# Fitting a helical minibinder to an immunity protein

How should a helical binder cover a surface where acidic side chains lie among exposed aromatic and aliphatic ones? Burying nonpolar groups is favorable, but stripping water from a carboxylate is costly. This is the problem posed by the target, an Immunity protein 40 domain-containing protein from Burkholderiales.

Target sequence: MSISKVLELYARSGRSLIDNGLNEAALPIAVAETALELFAQQRWRVLGGDVYHLTEDGRFESTYEDWFYEGDDVDASITVARDFIRSLNGRTGYVVFVVAEK

Starting minibinder, 91 residues: NPPTPKELLEEFKESLKAVLEVADELGDEVSPEEIVEAGKEVIVKYFEAMLEAGVPKKEIKMLFRRVLKLHLDKYKDIIRELKDAVDELAQ

Predicted complex (target, then binder):
């Protein structure tokens, strides 16, 4: 699995938060576990993330839900992130991941 | 004109980055505790400025925690302390 799969996922499903003043991209919660599988294959540590919803006018608003992973283990970071995503119970929404690439 | 919340967030990001880069530049000449205290001063300054600009505490908390996450890989122990400070201010 190459980094190109991560880039393809973000190109296909990502949405920019530049209008919120953030140089980040969000993924729909529905594809978040696919992203985590790709991060794990790249051996990226997932340091945390936070959750947004889109308002009717297409702007992101925080749901005030986030997590940090402060450890050093790639697989544990993926497990923590996956558990967090699953706790959202399949709702409509978006997640912004923070990853350490190596 | 008073600064907007977006401008305050950018100033916070830049100020925090500058504090963390002192740790890199000075190495053993500055203690981690000194960097944490400088970071806390930046956090308090901009948290209060955001409140004065009308941003709810919960929103400020999330914005600042996001900025801290971006530095977590390189400055883990410092960021842990600063996260606790943000959470305490938002209480």

All structures and effects of edits described here come from computational prediction, not measurement.

## Helix 3 across the target's strands

The double edit M62R and L72I is likely to be very detrimental to binding relative to the starting design. Binder M62 lies against target Y64 and D66; arginine keeps Y64 but leaves D66 for S62 and a hydrogen bond to Y52. Binder residue 72 trades target L47 for F68. Either change could be responsible.

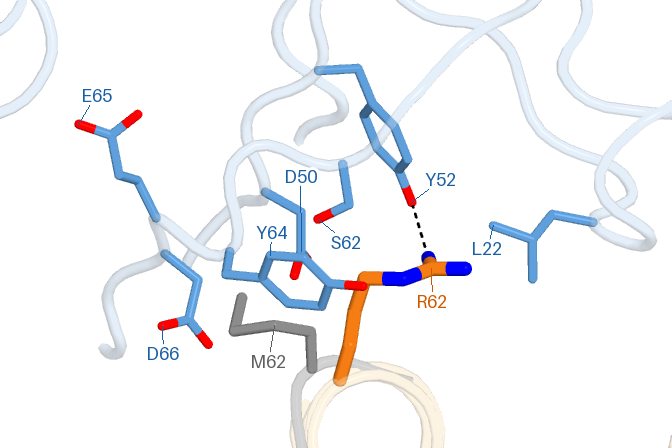
M62R near target Y52, S62, Y64 and D66, with the old side chain gray, the new one orange and target residues blue. Only one of the repeated predictions is pictured each time, with dashes for its possible hydrogen bonds; the text counts only contacts that most of the models share.

Introduced into the starting design, K69V and L70K produce a large predicted loss in binding. Binder K69 stretches over target G48, G49, F68 and V98 and pairs with D66, while binder L70 touches target V98. The mutant cannot be placed reliably. Valine lacks lysine's reach and charge, a plausible cause that this pair cannot isolate.

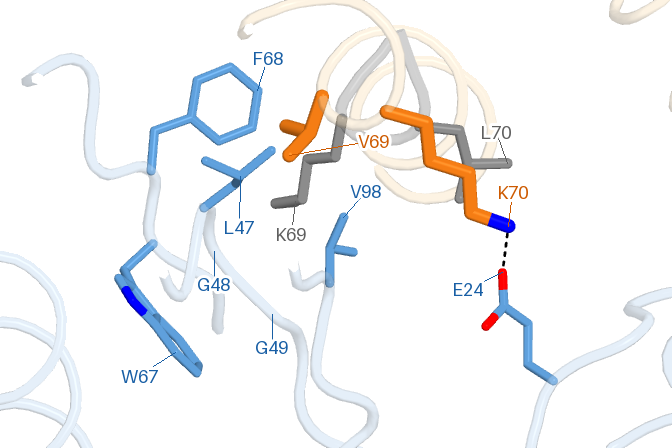
K69V and L70K beside target G48, G49, F68 and V98.

## Helices 1 and 4 at the target's loops

If K13R and K83R are made, binding is likely to be better. On helix 1, K13 has no steady partner, whereas arginine hydrogen-bonds to the backbone of target G21. On helix 4, R83 preserves lysine's packing against target F68 and its salt bridge to E70. Either arginine may supply the gain, and both are carried forward in the best design so far.

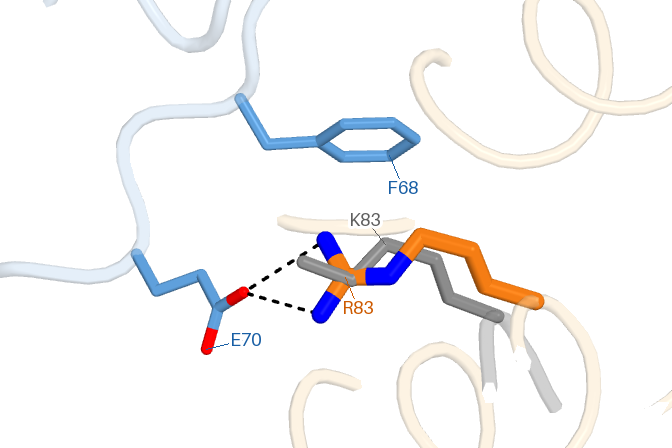
K83R beside target F68 and E70.

K76S with R83H is likely to be strongly detrimental relative to that design. Binder K76 hydrogen-bonds to the backbone of target E70 and pairs with D72, while binder R83 pairs with target E70. No dependable complex emerges, perhaps because shorter, largely neutral side chains cannot hold this acidic stretch.

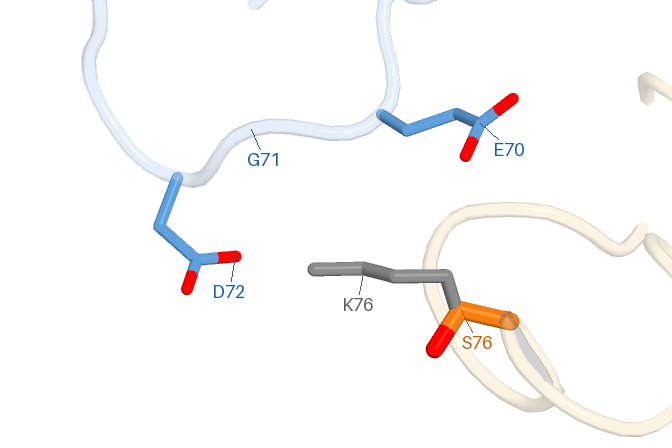
K76S, laid onto the earlier design's pose, near target E70, G71 and D72.

## Around target Y64 and F68

Introduced into the best design so far, E59N produces no net change in predicted binding. On helix 3, E59 only grazes target Y64, whereas asparagine packs against it and forms a hydrogen bond. Binder R13 loses its bond to target G21, possibly offsetting this. The edit is not kept.

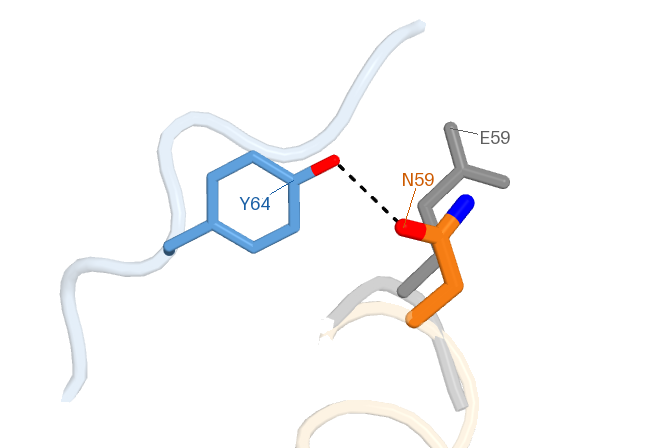
E59N beside target Y64.

If R83Y is made, binding is likely to be much poorer. Tyrosine could in principle pack against target F68 as arginine does, but cannot form the salt bridge to E70. The mutant's placement is uncertain, yet this single edit suggests that positive charge matters here.

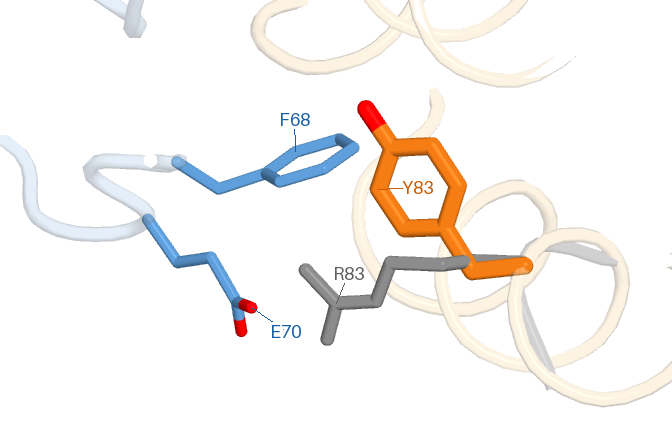
R83Y, laid onto the earlier design's pose, near target F68 and E70.

M62N is likely to be detrimental to binding. Asparagine retains target Y64 and hydrogen-bonds to S62, but gives up methionine's packing on D66, and binder R13 and R66 also lose contacts. As with arginine at this position, a new hydrogen bond seems a poor exchange for methionine's flexible, nonpolar fit.

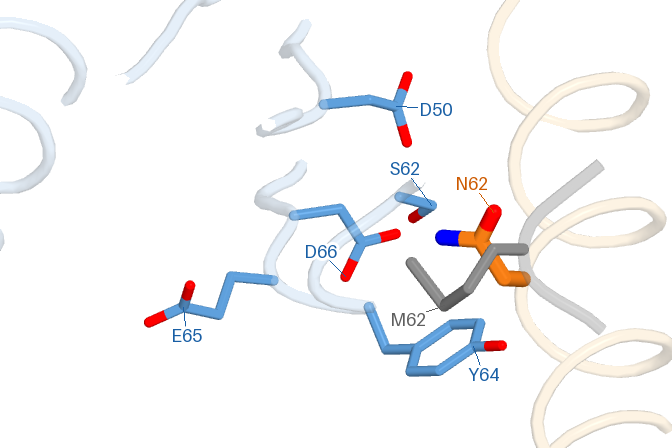
M62N beside target S62, Y64 and D66.

Together, M50L and R83F produce a large loss in modelled binding. Binder M50, on helix 2, makes no lasting target contact, and phenylalanine at 83 removes the charge facing target E70. The mutant has no trustworthy pose. It echoes R83Y, although an effect of M50L on the fold cannot be excluded.

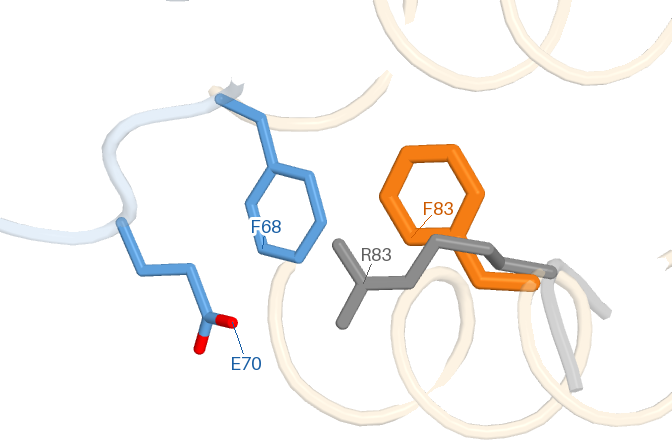
R83F beside target F68 and E70.

## The middle of the site

If L70W and L72V are made, binding is likely to be poorer. Tryptophan keeps leucine's contact with target V98 and adds a hydrogen bond to E24. Binder L72 touches target L47, F68 and E70 in the best design so far, and the shorter valine loses L47. That gap or tryptophan's bulk could explain the decline.

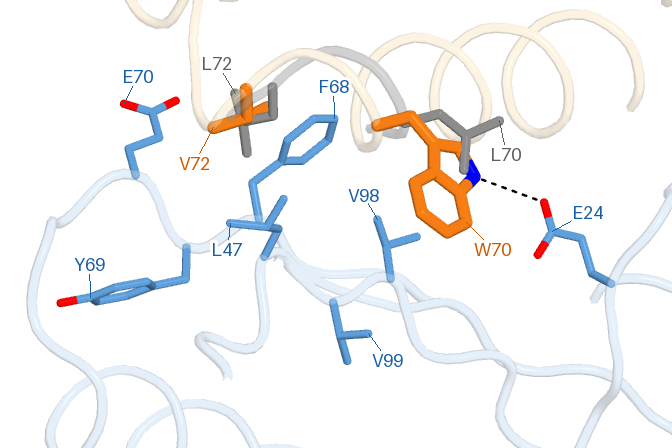
L70W and L72V among target E24, L47, F68, E70 and V98.

R65F with R66K is likely to be detrimental to binding. Phenylalanine at 65 still meets target F68 but forfeits the salt bridge to D66. Lysine at 66 keeps the bridges to target E24 and D50 and gains a hydrogen bond to Y52, but no longer touches V96. The lost charge pair is one possible cause.

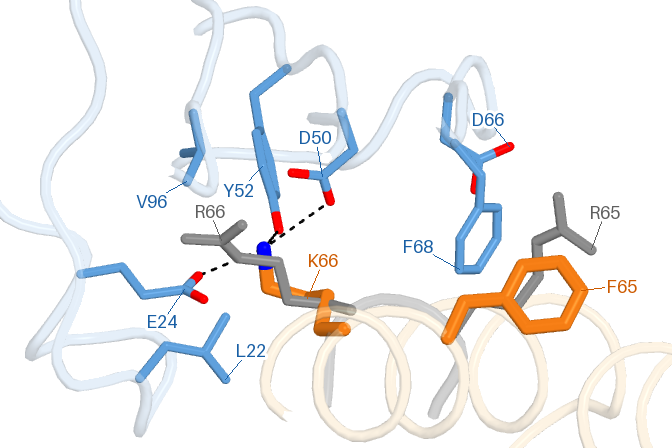
R65F and R66K among target E24, D50, Y52, D66 and F68.

Introduced into the best design so far, K69F and R80Y produce a large predicted loss in binding. Binder K69 here pairs with target D50 and D66, and binder R80 with target E70. Neutral rings cannot replace those salt bridges, which may be why no convincing complex appears.

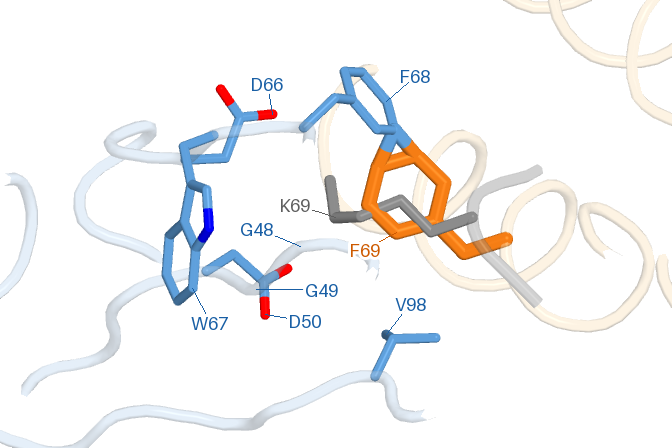
K69F among target G48, G49, D50, D66 and F68.

If A53K and K69R are made, binding is likely to be comparable. Binder position 53, on helix 2, has no steady target partner either way. Arginine at 69 preserves lysine's packing and its bridge to target D66, exchanging the D50 bridge for a hydrogen bond to the W67 backbone. Either long cation seems acceptable. Neither edit is kept.

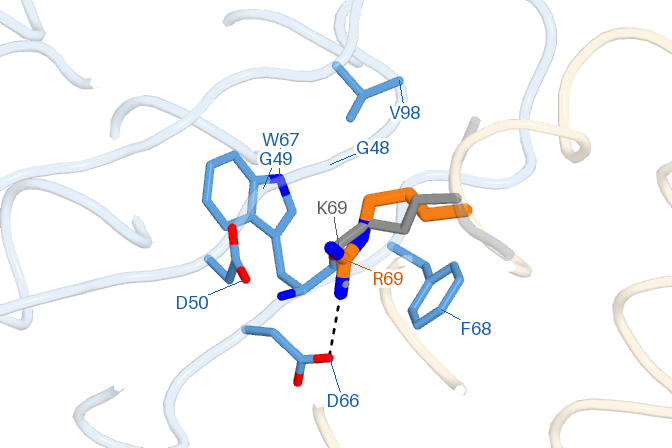
K69R among target D50, D66, W67 and F68.

## The flanks, near target L22 and E70

L9F is likely to be highly detrimental to binding. Binder L9, on helix 1, rests against target L22, and the mutant has no reliable placement. A rigid ring may crowd this loop or the binder's own helices, but the contacts do not settle the cause.

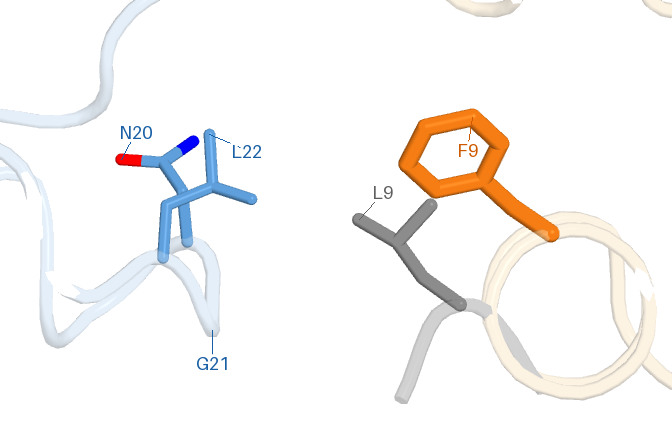
L9F beside target N20, G21 and L22.

Introduced together, L70K and K76R produce a gain in predicted binding. Binder residue 70 trades packing on target V98 for a salt bridge to E24. Arginine at 76 keeps its hold on target E70 but loses the bridge to D72. The new charge pair may be the benefit, though neither edit is isolated. Both are carried forward, and the tolerance of L70K points to K69V as the earlier liability.

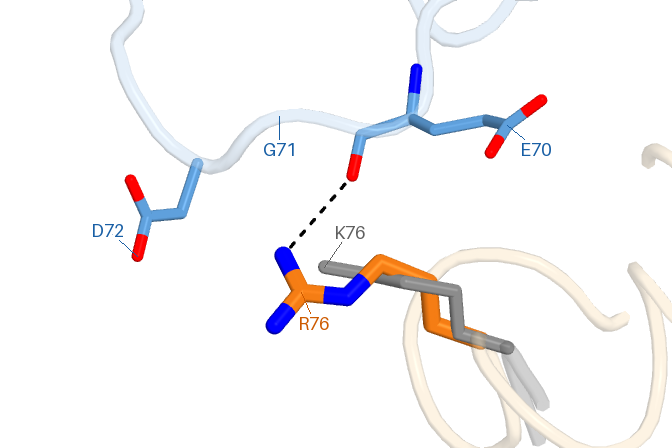
K76R beside target E70, G71 and D72.

If R66N is then made, binding is likely to be better. Arginine's salt bridges to target E24 and D50 become hydrogen bonds from asparagine, which touches L22 instead of V96. Binder L9 and L63 gain packing on target G21 and L22, respectively, and binder R13 regains a bond to G21 lost in the previous step. With binder K70 already serving target E24, a smaller polar residue may let the loop settle closer. The edit is kept.

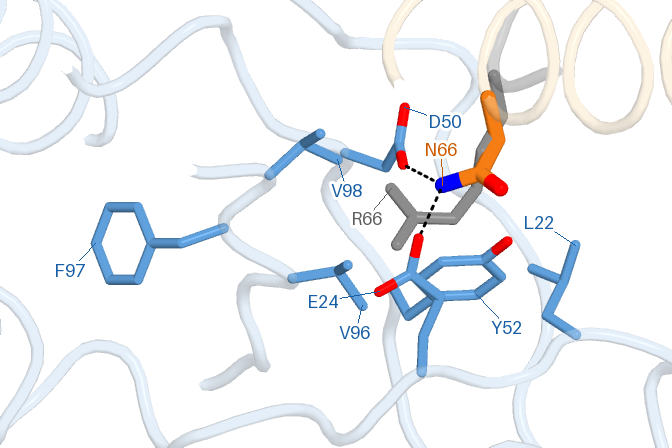
R66N among target L22, E24, D50 and V96.

R65Q with L72S is likely to be very detrimental relative to the best design so far. Glutamine lacks the charge that binder R65 offers target D66, and serine lacks the nonpolar bulk that binder L72 lays on target L47, F68 and E70. Without a dependable pose, both remain suspects.

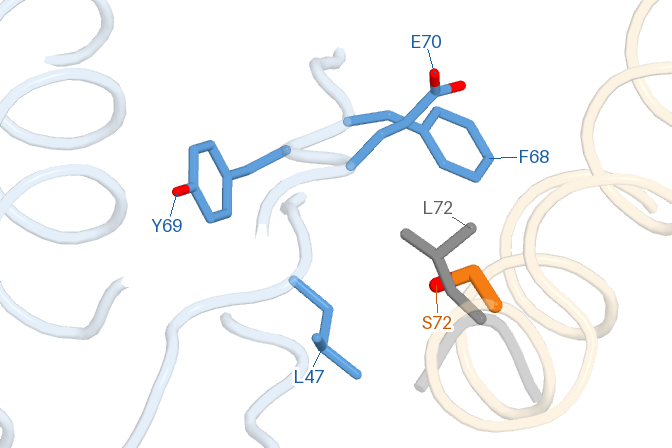
L72S beside target L47, F68 and E70.

## The whole interface

The best design overall carries K13R, R66N, L70K, K76R and K83R. Its interface is modelled with confidence, and it is predicted to bind far better than the start.

Final sequence: NPPTPKELLEEFRESLKAVLEVADELGDEVSPEEIVEAGKEVIVKYFEAMLEAGVPKKEIKMLFRNVLKKHLDKYRDIIRELRDAVDELAQ

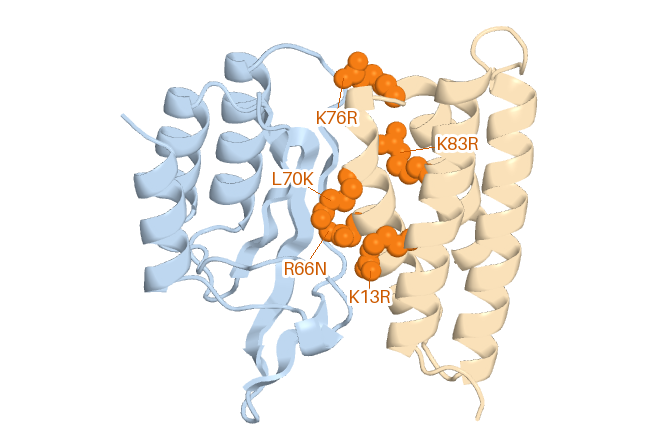
The final complex, with the target pale blue, the binder pale orange and side chains that differ from the start as orange spheres.

The predictions favor long cations that lie across nonpolar surface and end at a carboxylate. On helix 3, binder R65 meets target D66, binder K69 meets target D50 and D66, and binder K70 meets target E24. On helix 4, arginines at 76, 80 and 83 surround target E70. Binder D73 supplies the opposite charge for target R45.

They also favor methionine at 62 against target Y64, leucine at 72 against target L47 and F68, and a close fit at the target's G21 loop from binder L9, R13 and a small, polar N66.

They disfavor aromatic rings at binder positions 9 and 83 and, on the evidence of paired edits, neutral residues at 65, 69, 76 or 80 and replacements for leucine at 72. An added hydrogen bond is no assurance of predicted improvement when packing is lost to make it.